Substitutions in a minibinder against a lactose/cellobiose-specific PTS IIB subunit

Target, the lactose/cellobiose-specific IIB subunit of a phosphotransferase system (PTS) from Eubacteriales: MKRIVVACGSGIATSGLVANKINNLLEERGMVGKARADSIDIKSIDLEIGTADIFVSITPTFDLSNVRIPTFSGIPFLTGIGEEEIMDQFVGLL

Starting binder, 81 residues: SPPSEAEIGRLIDEFIMRNAAIGQKAKARKDAGDKTVDVAEVKARMQAVFDEYAAKIGKPEYIKMIRDILIEFNPTVELLQ

Here is the predicted structure of the unmutated complex.
Amino acid sequence: MKRIVVACGSGIATSGLVANKINNLLEERGMVGKARADSIDIKSIDLEIGTADIFVSITPTFDLSNVRIPTFSGIPFLTGIGEEEIMDQFVGLL
Amino acid sequence: SPPSEAEIGRLIDEFIMRNAAIGQKAKARKDAGDKTVDVAEVKARMQAVFDEYAAKIGKPEYIKMIRDILIEFNPTVELLQ
């Protein structure tokens, strides 16, 4: 099971919405058994990133220089514009 | 009095969701065949929301954070072209 972690520096509500959207899109693509998105508190990123395969960020100003896994913006999942293109890239990484 | 850390977190969430709604509405208009949807106008509306929330927040480090978030909206908005 591949793990997509979603974080927002302002709190957990927005990252939870993005994680839910990603999981719905995974279900539409028949990938529920292959990958899952989880919302995390940004303060836990150092702990969480070691077990994650993909990172999705809503607050891009966080210093990600030590994040070595593929990283994407969560904003397209909030607007509904460009989200399918990101999901295509996820399929290539999973 | 200046906002608490918890109040700032809520203001940032509101800022994100208001700009997301602007993008969602613009996409819905374009999908419905509205040929007057203008990316520069969408960006200007998102800038106005930024100005409002920067004033409410007042603290430079958090204003920088929402400015960087505003910039991250540009690629998704530009796909409306």

All structures were modeled rather than measured, so every binding effect is a prediction.

The target site comprised a loop from Cys8 to Ala13, the adjoining helical residues Thr14 and Leu17, a loop from Ile58 to Thr61, and a largely nonpolar stretch from Ile75 to Ile81. Binder helix 1 ran from target Ser10 past Leu17 to Leu78 and Ile81, while helix 3 covered target Thr59 to Thr61, Ile75, Pro76, Thr79 and Ile81. Each round applied binder substitutions to the best design so far, the incumbent.

Round 1. E41D left predicted binding flat against the starting design. This helix 2 position made no lasting target contact as either Glu or the shorter Asp, and the incumbent stood.

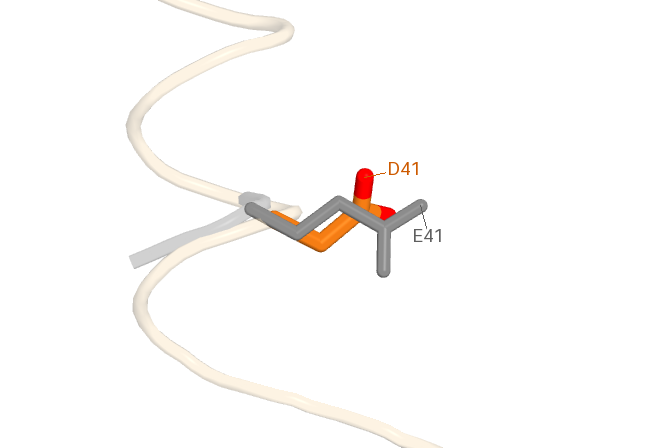
E41D, with no target residue near enough to draw; close-ups show the old side chain in gray, the new one in orange and target residues in blue. Here and below, any dashes link polar atoms that lie close in one sampled model; only those that persist from model to model count as bonds in the text.

Round 2. Variant G9H, D13H, Q24H had a predicted affinity similar to the incumbent's and was not kept. In helix 1, His9 rested against target Ser10, while His13 retained the hydrogen bond from Asp13 to target Thr14 but lost the one to Ser10. His24 still touched target Thr79 but gave up the bond to the Leu78 backbone. Gains and losses may have offset each other.

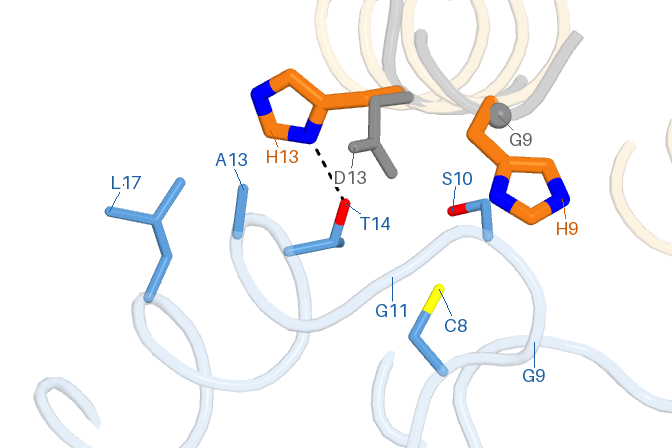
D13H and G9H beside target Ser10, Ala13 and Thr14.

Round 3. With P3L, I63V and M65E, the binder was predicted to bind more strongly, and it became the incumbent. Positions 3 and 63 had no lasting target contact before or after. In helix 3, Met65 had only grazed target Thr61, whereas Glu65 hydrogen-bonded to Ser10, including its backbone. Binder Asp13 exchanged its bonds to target Ser10 and Thr14 for one to the Ile12 backbone. Carboxylates suit loops rich in hydrogen-bond donors, although this round did not isolate Glu65.

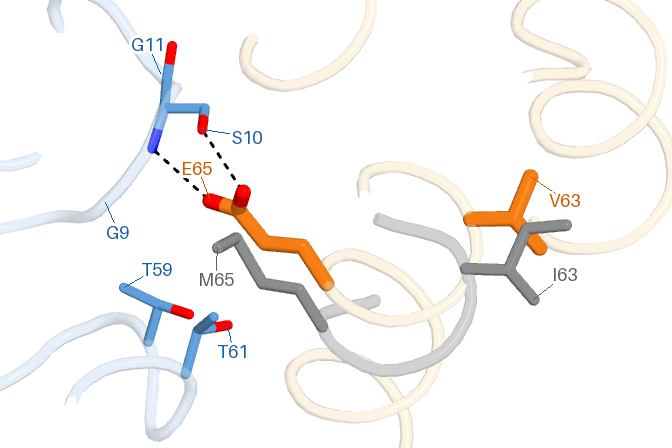
M65E and I63V with target Gly9, Ser10, Gly11, Thr59 and Thr61.

Round 4. The predicted effect of A20H, E72V and L79F was strongly detrimental. The original residues had touched target Leu78, Pro60 and Ile81, respectively. The variant could not be reliably placed on the target, so its contacts offered no explanation.

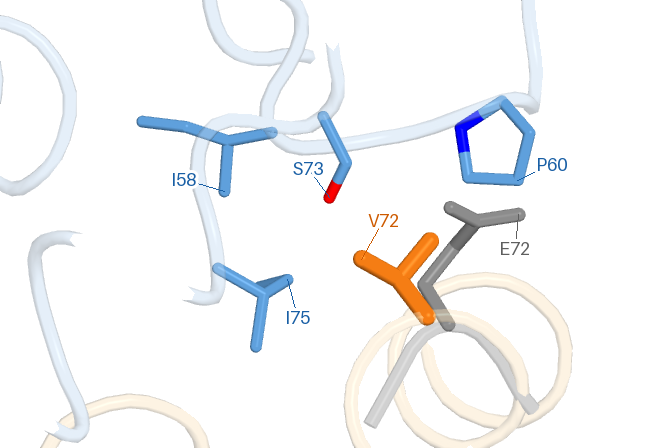
E72V laid onto the earlier design's pose, near target Ile58, Pro60, Ser73 and Ile75.

Round 5. The binder carrying L79A roughly matched the incumbent in predicted binding and was not kept. Leu79, late in helix 3, had leaned on target Ile81, which Ala scarcely reached. Binder Thr76 gained hydrogen bonds to target Thr79 and the Ile81 backbone, perhaps compensating.

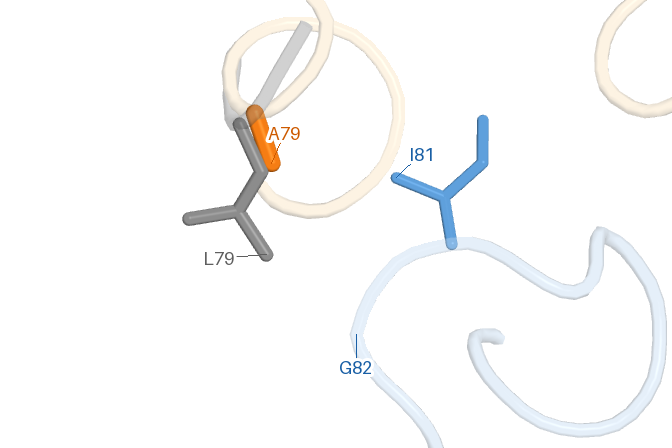
L79A beside target Ile81 and Gly82.

Round 6. A6F, D13S and Y62L sent predicted binding sharply down, with no reliable model of the complex. Binder Ala6 had brushed target Ile12, Asp13 had bonded to the Ile12 and Ala13 backbone, and Tyr62 had touched Ser10. All three faced the same loop, but their effects could not be separated.

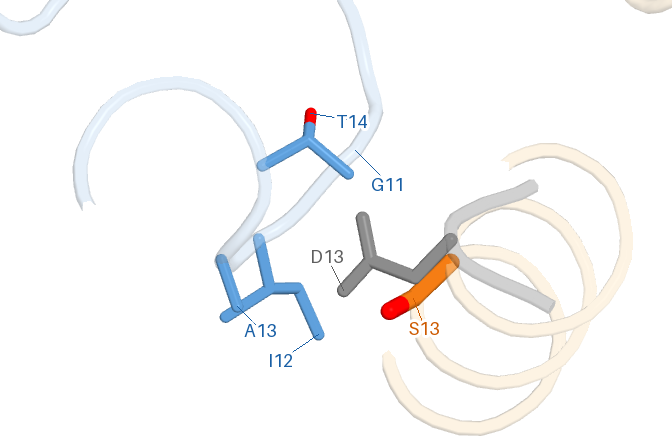
D13S laid onto the earlier design's pose, near target Gly11 to Thr14.

Round 7. Variant K27A, I69L, E72F had similar predicted affinity, and the incumbent stood. Ala27 kept target Ile81 but lost Gly80, and Leu69 shifted from target Thr59 to Pro60. Phe72 extended beyond target Pro60 to Ser57, Ile58, Ser73 and Ile75. An aromatic ring therefore appeared to fit there, though without net benefit in this combination.

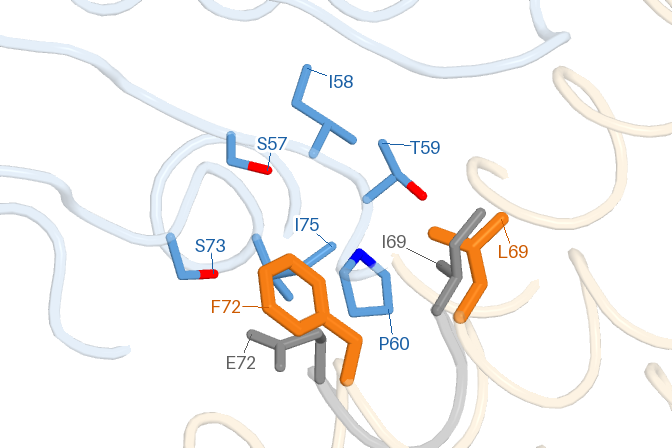
E72F and I69L with target Ser57 to Pro60, Ser73 and Ile75.

Round 8. With E65A, the binder was predicted to bind less strongly. Ala lost the hydrogen bonds to target Ser10 and made no lasting contact in their place. Binder Asp13 also left the target Ile12 backbone and returned to Ser10, suggesting that Glu65 influenced how both helices met the loop.

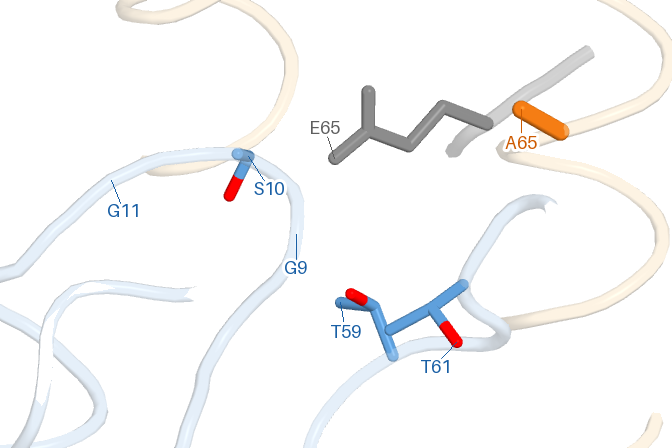
E65A facing target Gly9, Ser10, Gly11, Thr59 and Thr61.

Round 9. The predicted effect of I12Y was detrimental. Binder Ile12, in helix 1, had covered target Ser10 and Gly11, whereas Tyr reached only Ser10. Binder Asp13 again lost its bond to the target Ile12 backbone. The larger ring may have kept the helix from settling against the loop.

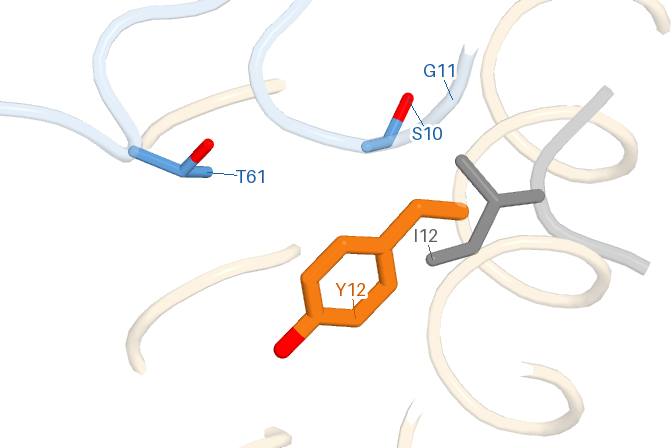
I12Y near target Ser10, Gly11 and Thr61.

Round 10. The binder carrying E65H underperformed the incumbent in predicted binding. His65 lay against target Thr59 and Thr61 instead of bonding to Ser10, and binder Ile12 and Asp13 both lost target Gly11. A polar ring apparently could not replace the carboxylate.

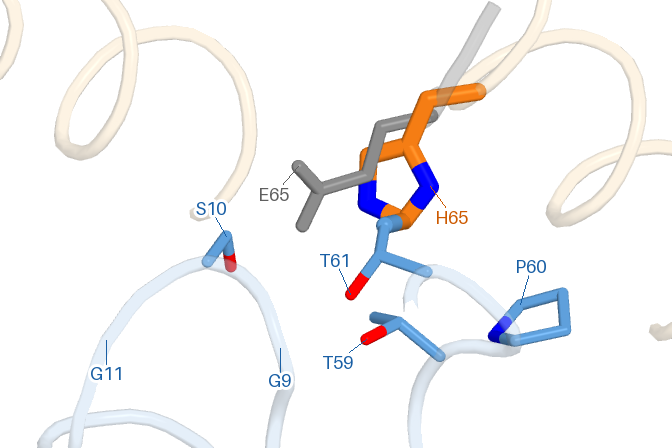
E65H between target Gly9 to Gly11 and Thr59 to Thr61.

Round 11. K27E left predicted binding flat and was not kept. Like Ala in round 7, Glu retained contact with target Ile81 and lost Gly80. Tolerance of this charge reversal suggested that the Lys27 charge mattered little.

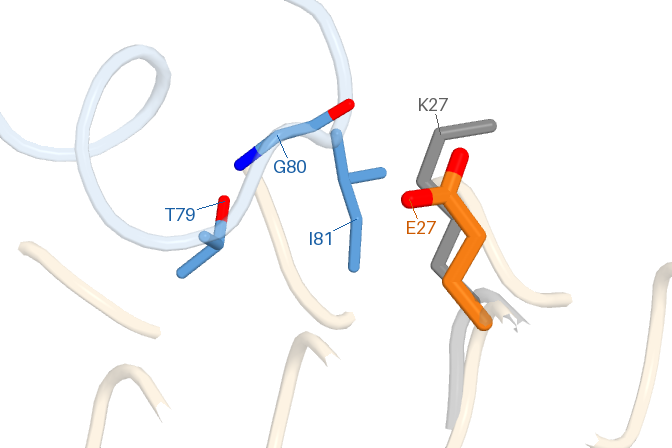
K27E beside target Thr79, Gly80 and Ile81.

Round 12. Variant D13H, D68Y, I69S had much lower predicted affinity. His13 lost the backbone bonds to target Ile12 and Ala13 and touched Leu17 instead. Tyr68 added target Thr61 to its Pro60 contact, while Ser69 only skimmed Thr59, where Ile had rested. His13 had been tolerated in round 2, so the loss may have reflected the rearranged loop contacts, the helix 3 substitutions, or both.

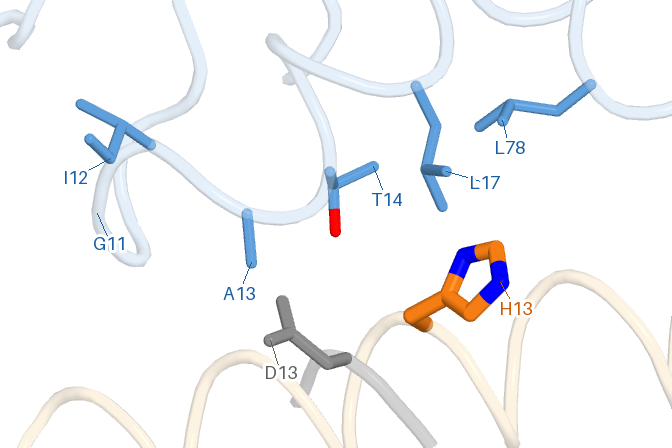
D13H with target Gly11 to Thr14, Leu17 and Leu78.

Round 13. With E65V, the binder was predicted to bind less strongly. The short, nonpolar Val hardly reached target Thr61 and could not reproduce the bonds to Ser10. As with Ala and His, binder Asp13 lost the target Ile12 backbone, supporting a role for Glu65 in the round 3 gain.

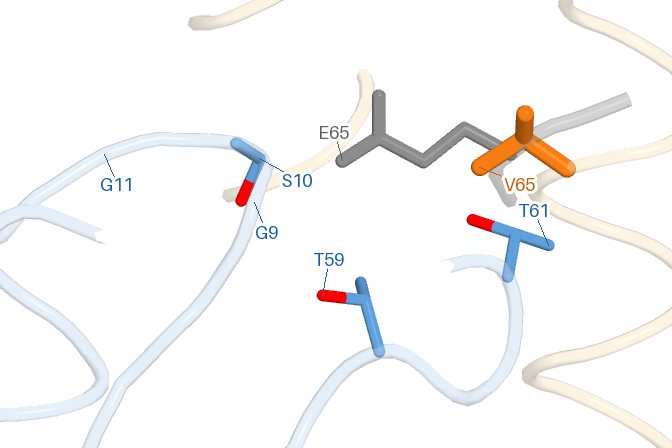
E65V near target Gly9, Ser10, Gly11, Thr59 and Thr61.

Round 14. The predicted effect of F73Y was neutral, and Phe was retained. Both rings lay against target Ile75 and Thr79 from helix 3, and the added hydroxyl found no hydrogen-bond partner on the target.

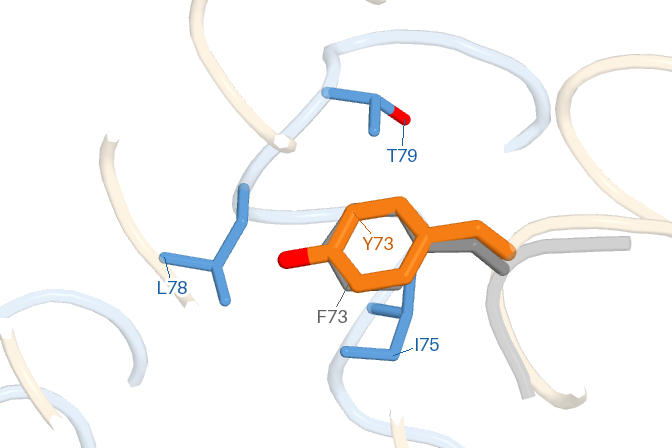
F73Y beside target Ile75, Leu78 and Thr79.

Round 15. The binder carrying Y62E, I69V and T76S about matched the incumbent in predicted binding and was not kept. Glu62 lost target Ser10, while Val69 retained Thr59. Ser76 traded nonpolar contact with target Ile75, Pro76 and Ile81 for hydrogen bonds to Thr79 and the Ile81 backbone. A salt bridge also formed between binder Glu5 and target Lys43, without net gain.

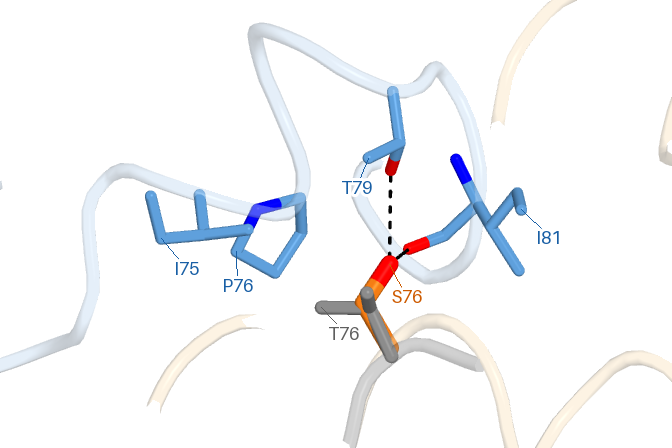
T76S with target Ile75, Pro76, Thr79 and Ile81.

Round 16. A20I drove predicted binding far down. Ile still touched target Leu78, as Ala had, but further along helix 1, binder Ile12 lost target Ser10 and Asp13 lost contact with Ala13 and Thr14. The bulkier, branched side chain probably levered the helix away from the loop.

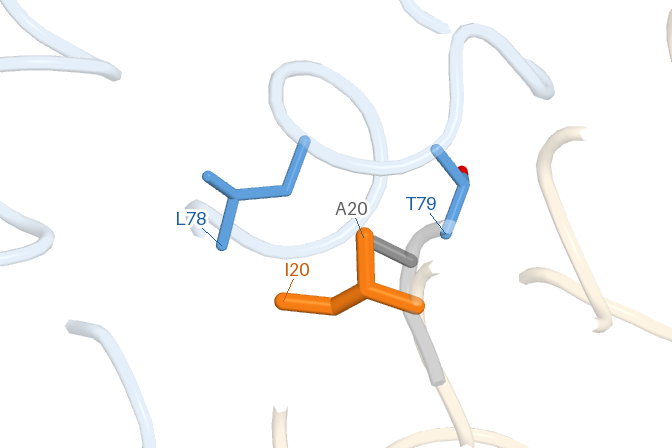
A20I beside target Leu78 and Thr79.

Round 17. Variant A20E, Y62A, L80V had much lower predicted affinity and yielded no trustworthy placement. The replaced residues had contacted target Leu78, Ser10 and Ile81, respectively. Crowding at position 20 was a plausible cause, but the other substitutions could have contributed.

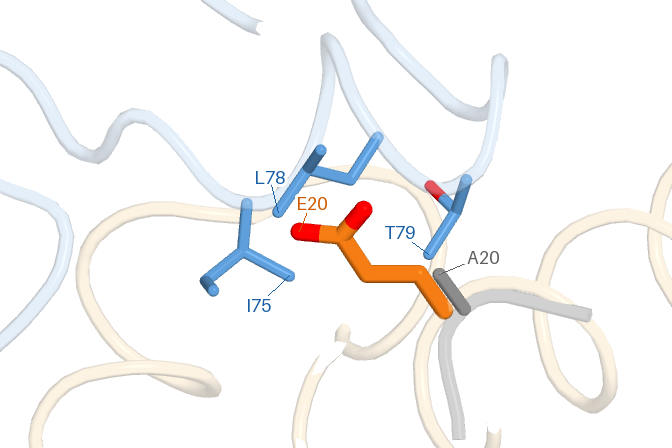
A20E laid onto the earlier design's pose, near target Ile75, Leu78 and Thr79.

Round 18. With P75K, the binder was predicted to bind more strongly, and it became the incumbent. Neither residue made lasting target contact, but nearby binder Glu72 gained a hydrogen bond to target Ser73 and contact with Ile75. Proline lacks the amide hydrogen that a regular helix uses, so its removal may have let helix 3 sit better.

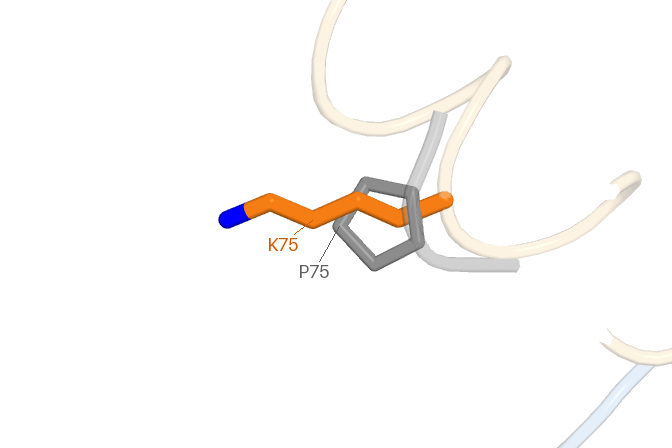
P75K, with no target residue near enough to draw.

Round 19. The predicted effect of E5R, A20F and E65L was strongly detrimental. Arg5 lost a marginal contact with target Lys43, and Phe20 set a large ring against Leu78. Leu65 touched target Thr59 and Thr61 but lacked the hydrogen bonds that Glu65 now made to Ser10 and Thr59. The result agreed with earlier losses at positions 20 and 65, although their shares were unresolved.

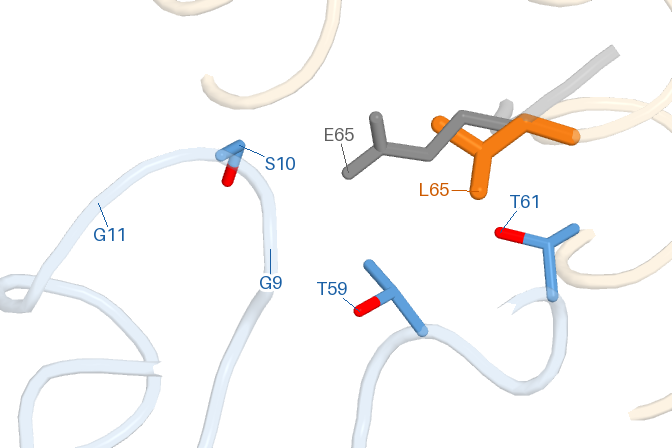
E65L near target Gly9, Ser10, Gly11, Thr59 and Thr61.

The best design was that of round 18, carrying P3L, I63V, M65E and P75K. It was predicted to bind far better than the starting design, with a confidently modeled interface.

Final binder: SPLSEAEIGRLIDEFIMRNAAIGQKAKARKDAGDKTVDVAEVKARMQAVFDEYAAKIGKPEYVKEIRDILIEFNKTVELLQ

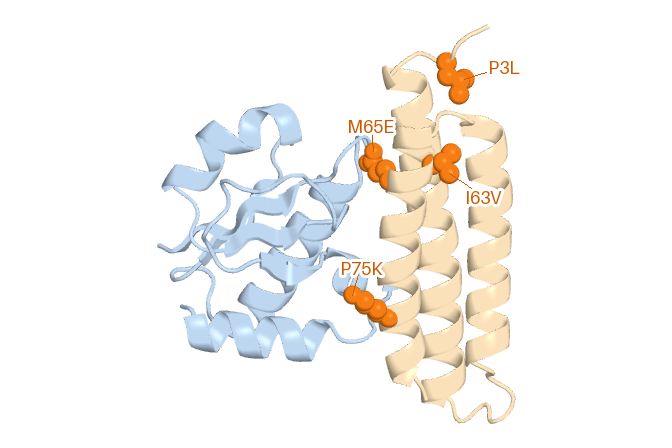
The final complex, with the target in pale blue, the binder in pale orange and side chains that differ from the start as orange spheres.

The predictions favored two binder carboxylates at the target loop from Gly9 to Ala13: Glu65 bonding to Ser10 and nearby Thr59, and Asp13 bonding to the Ile12 and Ala13 backbone. The evidence was firmer for Glu65, since Ala, His and Val each weakened predicted binding, whereas Asp13 was never changed alone. Binder Ile12 was preferred to Tyr over the same loop.

Opposite target Leu78, the models favored a small residue at binder position 20. Every variant with a larger one fared far worse, although only Ile was tested alone. In helix 3, Lys was preferred to Pro at position 75, and either Phe or Tyr at position 73 covered target Ile75 and Thr79. Binder positions 27 and 79, both near target Ile81, were more permissive. The changes most clearly disfavored were added bulk at position 20, Tyr at position 12 and loss of the carboxylate at position 65.